The target is an RNA polymerase sigma-70 region 4 domain-containing protein from Erysipelotrichales, possibly a single domain of it: MATLAERKEYLENELRSYRYIVDQCYRWEQVIVNAEIAIYGVSSPHAKDVIYENAGDPYECKYNSLYEDIKKAKVQLLIWQPRRQWIEERLGTLNQEEYQAIKYYYVLKQSQDWIADVLQIGRRTVQRRIDKAIEKMLNF

The starting binder is a 116-residue nanobody: QLQLVESGGGLVQAGGSMRLSCAASGSFKYFAIGWHRQAPGKQRELVAAIEYESTYYDDSVKGRFTISRDNTKNTVYLQMNSLKVEDTAVYYCARADIGGEEYRYWGQGTQVTVSS

Co-folded model of the target and the binder:
Amino acid sequence: MATLAERKEYLENELRSYRYIVDQCYRWEQVIVNAEIAIYGVSSPHAKDVIYENAGDPYECKYNSLYEDIKKAKVQLLIWQPRRQWIEERLGTLNQEEYQAIKYYYVLKQSQDWIADVLQIGRRTVQRRIDKAIEKMLNF
Amino acid sequence: QLQLVESGGGLVQAGGSMRLSCAASGSFKYFAIGWHRQAPGKQRELVAAIEYESTYYDDSVKGRFTISRDNTKNTVYLQMNSLKVEDTAVYYCARADIGGEEYRYWGQGTQVTVSS
Repeated sequence: MATLAERKEYLENELRSYRYIVDQCYRWEQVIVNAEIAIYGVSSPHAKDVIYENAGDPYECKYNSLYEDIKKAKVQLLIWQPRRQWIEERLGTLNQEEYQAIKYYYVLKQSQDWIADVLQIGRRTVQRRIDKAIEKMLNF
Repeated sequence: QLQLVESGGGLVQAGGSMRLSCAASGSFKYFAIGWHRQAPGKQRELVAAIEYESTYYDDSVKGRFTISRDNTKNTVYLQMNSLKVEDTAVYYCARADIGGEEYRYWGQGTQVTVSS
């Protein structure tokens, strides 16, 4: 059974990884979008190229690789989207002050001194907001 | 999978009012949502944005436009009052990711035309 310290470390690591996780979601979403555009657009501007490609390859279609790209991207999204959702659900428990502290400290990776200066509050207040936010997210 | 759908655009006389809506297929609560506009021959410009409870307005629309959000409907609104001919543009709803610096997700846009 995971200790409180282990659960906290996991949460903190997920928060620090949040931008990477979102970028992976976006990357694979764009693979699907771009593949669908390539499949759709070939019927208009590529009539001559499509004719040559189809004549030279009776059992393999250029579009088969695009369909495989879509399948791979969907599998990848099954990995990344749940991690993203797990983090965002927990962020949803925070009030605005707690949310800002978590965003600046973990997602934007700013020092607590920087956060104190930007928000015009004391360093102790920054630490208190972070601690409260972490407690709320652990109790989700 | 996220989809942004704008609605509410159309033709309005100068001095009139119009409300644009941007509906999403997912939660908007913590994302920065921006209304952008692009007039013919001009660059796309950010008009108003909302992130959680914080709002931003371009100086050209301050006091005339109001951005708001209904989290229960996952919808962001742009209330445009005292419209001017110069407000004529295609208006786009866009979303940035948390901690991101750019708007990655865009709607198709809705035309707003202000006639004198």

The site is mostly helical. It joins target residues from Tyr18 to Glu29 with others from Gln81 to Leu108, including a loop at Leu94 and Asn95. The nanobody's CDR1 and CDR2 meet this loop and its flanking helices, while CDR3 reaches across to the target's Val22, Asp23 and Tyr26. Numbering is sequential along each chain and follows no antibody scheme. All structures and binding effects are computed from models, not measured. Each mutant is compared with the baseline, the best design so far.

Y52L+E53R+I98F is predicted to bind far more weakly. In the baseline, Tyr52 and Glu53 of CDR2 lie against target Gln96, and Ile98 of CDR3 sits among target Tyr18, Tyr99 and Lys103. The mutant cannot be placed reliably, so its contacts offer no explanation.

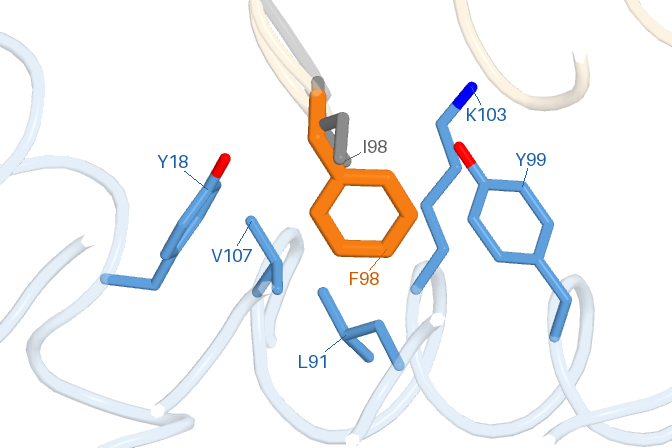
I98F beside target Tyr18, Tyr99 and Lys103, with the old side chain gray, the new one orange and target residues blue. Dashes in these pictures mark polar contacts in a single prediction; a bond that most other predictions lack is treated as absent in the text.

Y30G+D97P leaves predicted affinity about the same and is not kept. Glycine in CDR1 gives up the tyrosine's packing and its hydrogen bonds to the target backbone, and proline in CDR3 loses a salt bridge to target Arg84. New contacts from binder Phe31 and Arg95 to target Glu88 may compensate.

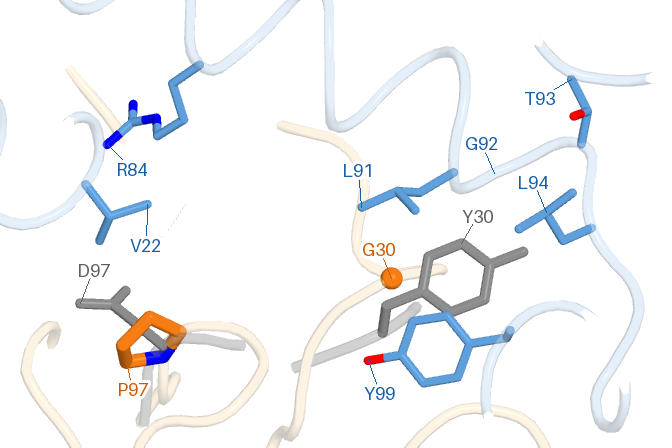
Y30G+D97P with target Val22, Arg84, Leu91 and Tyr99.

With G99Y, predicted affinity falls sharply. The CDR3 glycine only grazes the target, whereas tyrosine presses against target Arg19 and Leu108. The binder shifts, and its Asp97 leaves target Val22 and approaches the like-charged Asp23. The ring seems to fit only at its neighbors' expense.

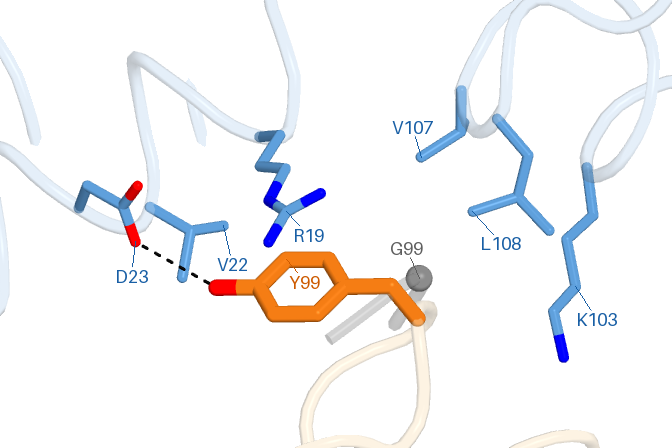
G99Y among target Arg19, Asp23 and Leu108.

Y30T+Y52N+R104N is much less likely to bind, by the model. It removes the tyrosines at the target loop and the CDR3 arginine paired with target Asp23. No dependable complex emerges, and the loss cannot be assigned to any one replacement.

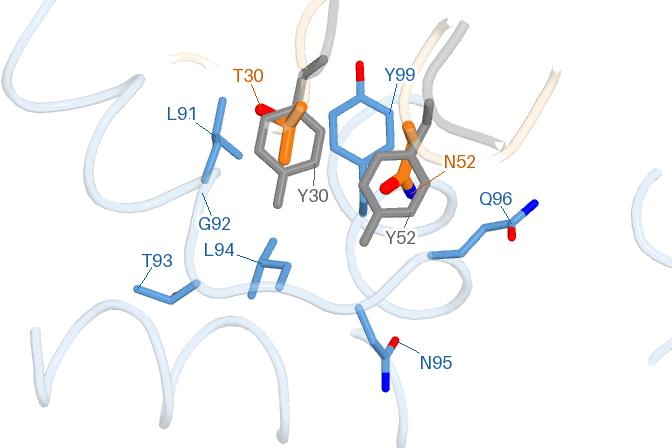
Y30T and Y52N near target Leu94, Asn95 and Gln96.

E51R+I98V is expected to reduce affinity. Valine preserves the isoleucine's packing partners and adds target Val107. In CDR2, however, arginine puts a positive charge beside target Lys103, where glutamate forms a salt bridge. Repulsion is the likelier cause, although it is not tested alone.

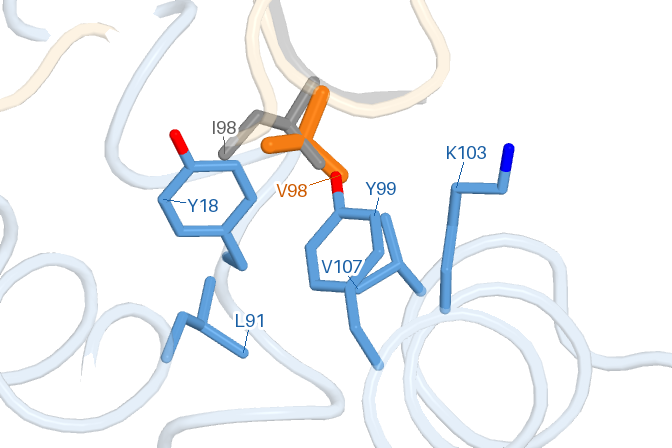
I98V with target Tyr18, Tyr99, Lys103 and Val107.

Y52G is predicted to bind more tightly and becomes the baseline. Glycine surrenders the ring's packing on target Asn95 and Gln96 and its hydrogen bond to the Leu94 backbone. In exchange, binder Tyr30 bonds to the backbone of target Asn95, the binder's Glu53 backbone bonds to target Gln96, and binder Phe31 meets target Glu88. A small, flexible residue may let these neighbors settle better.

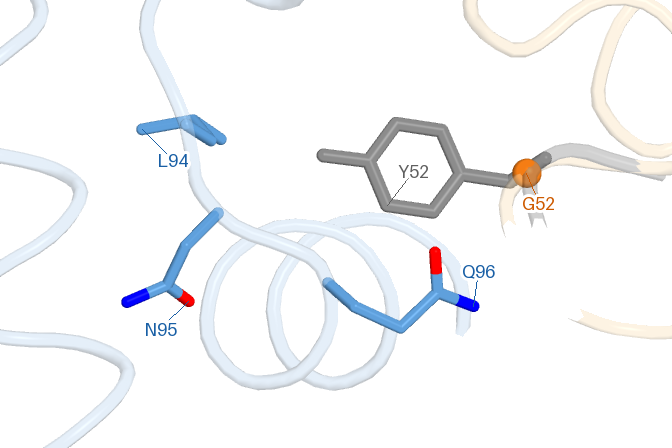
Y52G beside target Leu94, Asn95 and Gln96.

D97P alone makes little difference to predicted affinity, and aspartate stays. Proline loses the salt bridge to target Arg84 and only brushes Val22. That ion pair apparently contributes little overall, as often happens when charges must shed water to meet.

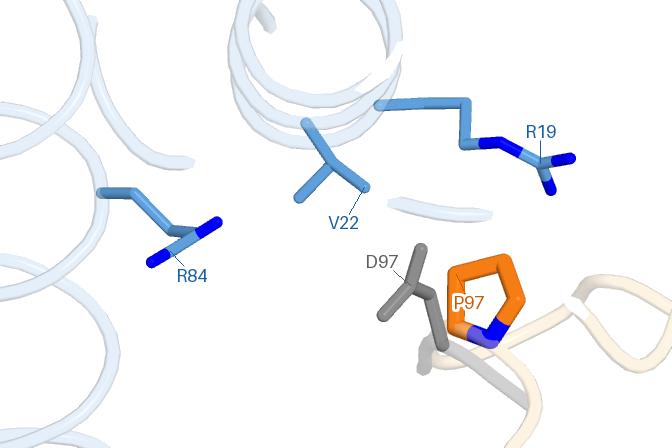
D97P with target Arg19, Val22 and Arg84.

Predicted affinity falls with Y30N. Asparagine still contacts target Tyr99 and bonds to the target backbone, at Leu91 and Leu94 instead of Leu94 and Asn95. Elsewhere, binder Glu51 loses its hydrogen bond to target Tyr99, and binder Asp97 nears the like-charged target Glu88. Since glycine is tolerated here in an earlier pairing, the cost may lie in these rearrangements more than in losing the ring.

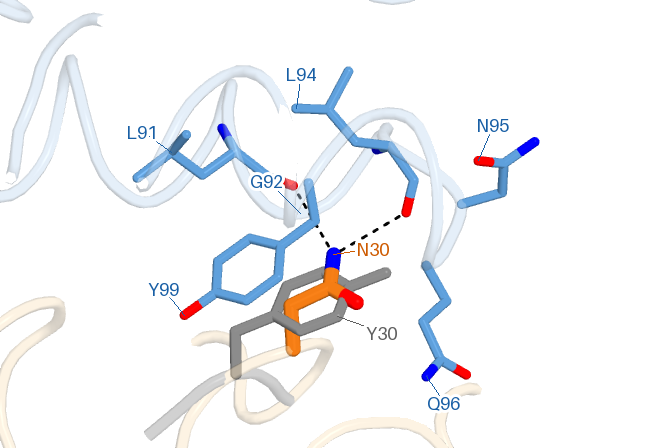
Y30N near target Leu91, Leu94, Asn95 and Tyr99.

Y30N+A32Y is expected to reduce affinity greatly. Binder Asn30 makes the same contacts as before, and neither alanine nor tyrosine at CDR1 position 32 touches the target consistently. Tyr32 seems to add a penalty in this setting, which the contacts do not explain.

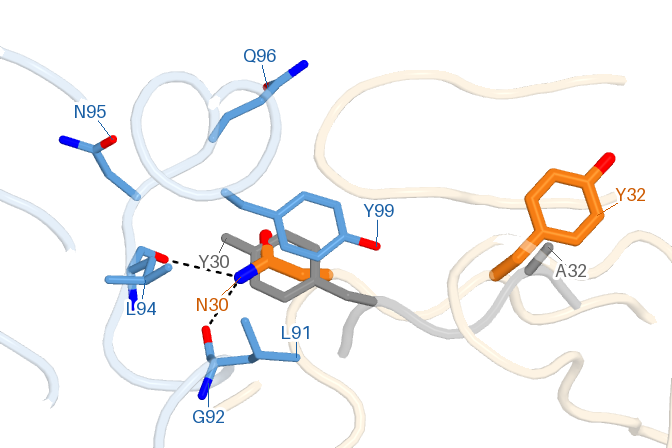
Y30N+A32Y with target Leu91, Leu94 and Tyr99.

With A32Y+A96K+I98A, predicted affinity rises, and all three replacements enter the baseline. Binder Tyr32 and Lys96 have no lasting target contact. Alanine at 98 keeps target Tyr18 but releases Tyr99 and Lys103, while binder Glu51 gains packing on target Tyr99 and a backbone hydrogen bond to Gln96. The smaller residue may make room for this adjustment, but the credit cannot be divided. Evidently Tyr32 can be accommodated in some settings.

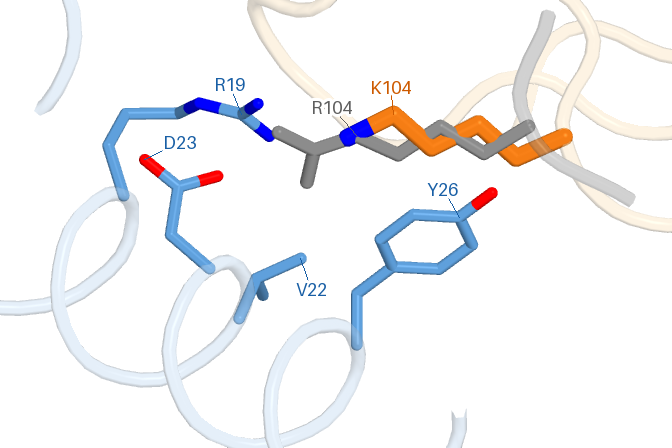
R104K with target Arg19, Asp23 and Tyr26.

E53D+R104K, a mutant made just before that triple replacement and compared with the Y52G baseline, is predicted to bind more weakly and is not kept. Aspartate retains the glutamate's contacts with target Gln96. Lysine stays against target Tyr26 but loses the salt bridge to Asp23, suggesting that arginine's longer reach and forked tip suit this spot.

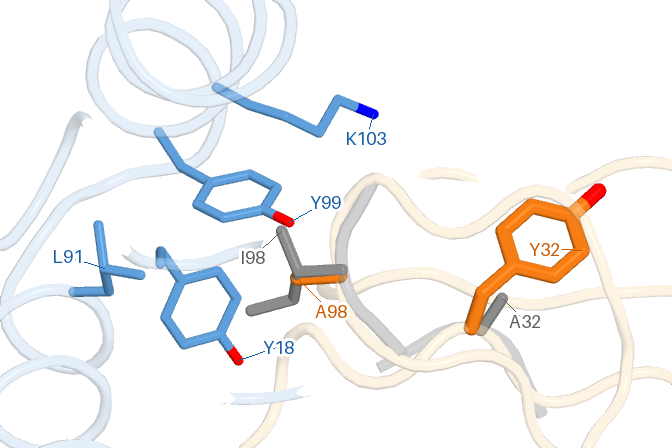
I98A and A32Y with target Tyr18, Tyr99 and Lys103.

Y30F+Y105D is less likely to bind, by the model, than the baseline carrying A32Y+A96K+I98A. Phenylalanine lacks the hydroxyl needed to bond to the target loop and loses steady contact as the binder shifts. Aspartate in CDR3 abandons target Tyr26 and Glu29 for a salt bridge with Arg84. Either replacement could drive the movement.

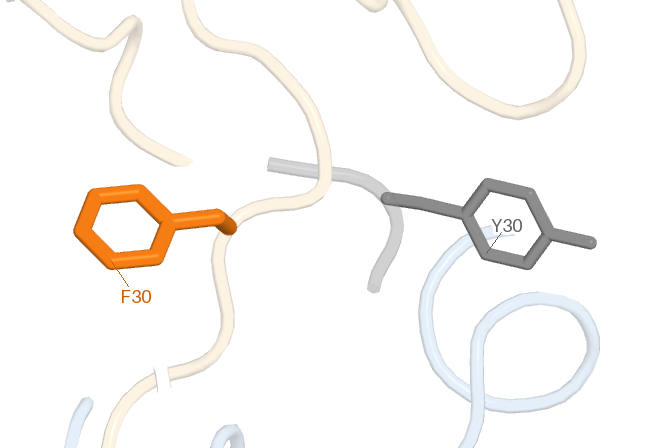
Y30F, with the old binder laid onto the new pose and no target residue near enough to draw.

Predicted affinity drops steeply with E51Y+R104V+Y105M. The replacements remove the charged partners of target Lys103 and Asp23, along with the ring that rests on target Tyr26 and bonds to Glu29. These losses plausibly add up, but there is no trustworthy pose to show how.

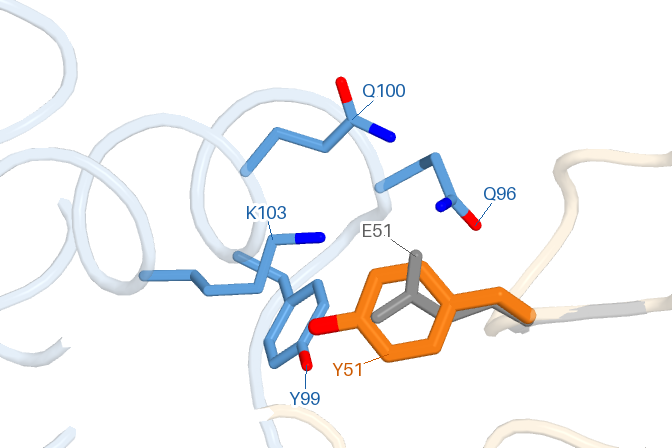
E51Y laid onto the earlier design's pose, near target Gln96, Tyr99 and Lys103.

F28Y+A98W is predicted to bind much more weakly. Phe28 of CDR1 rests on target Glu88, Leu91 and Gly92, whereas tyrosine finds no stable contact. Tryptophan spreads over target Tyr18, Leu91, Tyr99, Ile102, Lys103 and Val107, yet hydrogen bonds from binder Tyr30 and Glu51 to target Asn95 and Gln96 disappear. Its bulk may displace those neighbors, though losing Phe28 could matter as much.

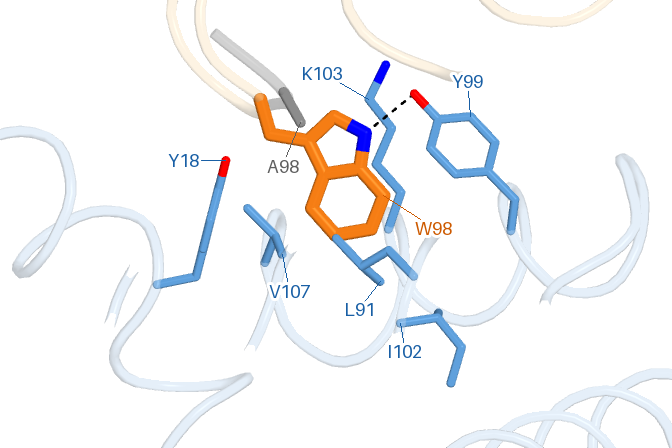
A98W among target Tyr18, Tyr99, Ile102 and Val107.

Y56K+G100F is expected to enhance affinity, and both replacements are carried forward. Binder position 56 has no persistent target contact before or after. In CDR3, Gly100 merely skims target Arg19, while phenylalanine lies across Arg19, Val22 and Asp23. This added surface probably outweighs the contacts lost by binder Phe31, Glu51 and Ala98, although a contribution from Lys56 cannot be excluded.

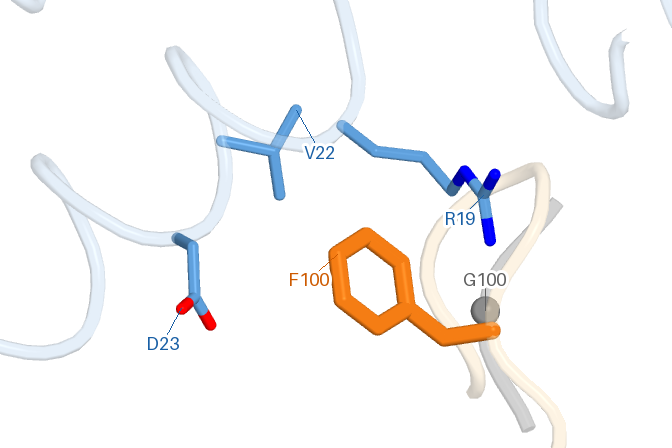
G100F against target Arg19, Val22 and Asp23.

F28D lowers predicted affinity severely. Aspartate loses the ring's contact with target Leu91 and sets a negative charge against Glu88. Repulsion and lost hydrophobic contact likely outweigh the extra packing gained by binder Tyr30.

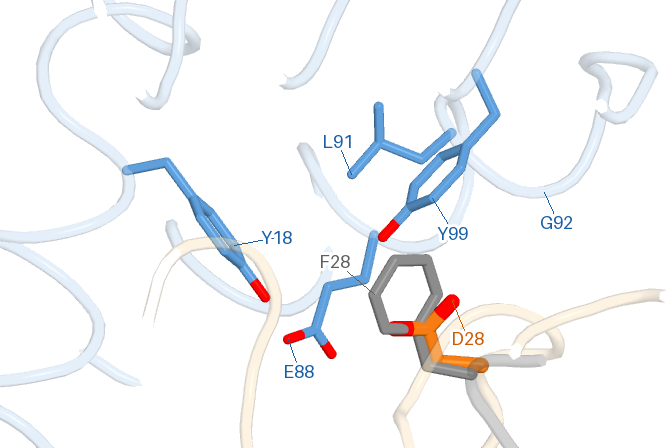
F28D beside target Glu88, Leu91 and Gly92.

Y30H+G52R+Y105K is far less likely to bind, by the model. Histidine touches target Leu91 and Tyr99 but lacks the tyrosine's bonds to the backbone from Leu94 to Gln96. Arginine leans on target Gln96, which loses its bonds to the binder backbone at Glu51 and Glu53. Lysine pairs with target Glu29 but leaves Tyr26. The disrupted hydrogen bonds are a plausible cause, though no replacement is isolated.

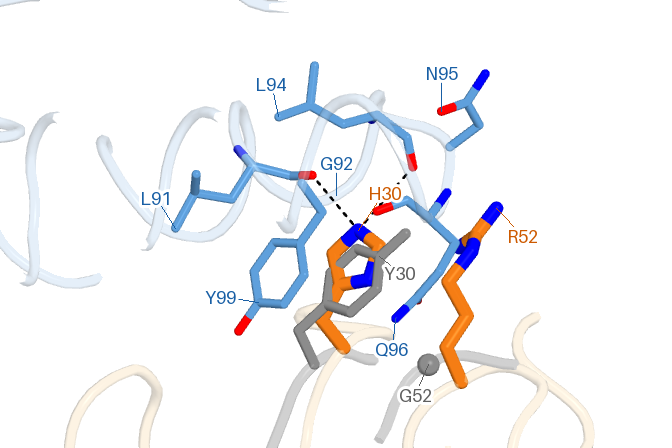
Y30H and G52R near target Leu94, Asn95, Gln96 and Tyr99.

The best design carries A32Y+Y52G+Y56K+A96K+I98A+G100F. It has a confidently modelled interface and is predicted to bind far more tightly than the start: QLQLVESGGGLVQAGGSMRLSCAASGSFKYFYIGWHRQAPGKQRELVAAIEGESTKYDDSVKGRFTISRDNTKNTVYLQMNSLKVEDTAVYYCARKDAGFEEYRYWGQGTQVTVSS

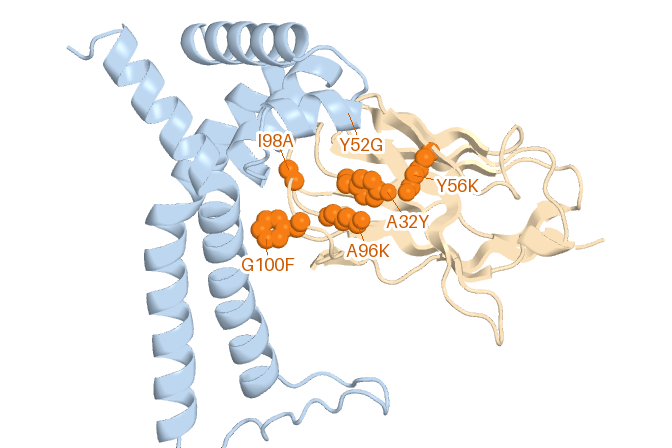
The final complex, with the target pale blue, the binder pale orange and side chains that differ from the start as orange spheres.

The predictions favor a binder that combines aromatic packing with hydrogen bonds around the target loop. In CDR1, they favor hydrophobic Phe28 against target Glu88 and Leu91, and Tyr30 bonding to the target backbone, although glycine at 30 is tolerated in one pairing. In CDR3, they favor Phe100 over target Arg19, Val22 and Asp23, and Tyr105 at target Tyr26 and Glu29. Binder Glu51 and Arg104 supply the preferred charges for target Lys103 and Asp23, whereas the salt bridge from binder Asp97 appears dispensable. Small residues suit binder positions 52, 98 and 99. The evidence for positions 51, 98, 100, 104 and 105 comes only from combined replacements.

The models argue against a negative charge beside target Glu88 at binder position 28, a positive charge facing target Lys103, and bulky rings at binder positions 98 and 99. A large side chain can gain contacts of its own here and still lower predicted affinity.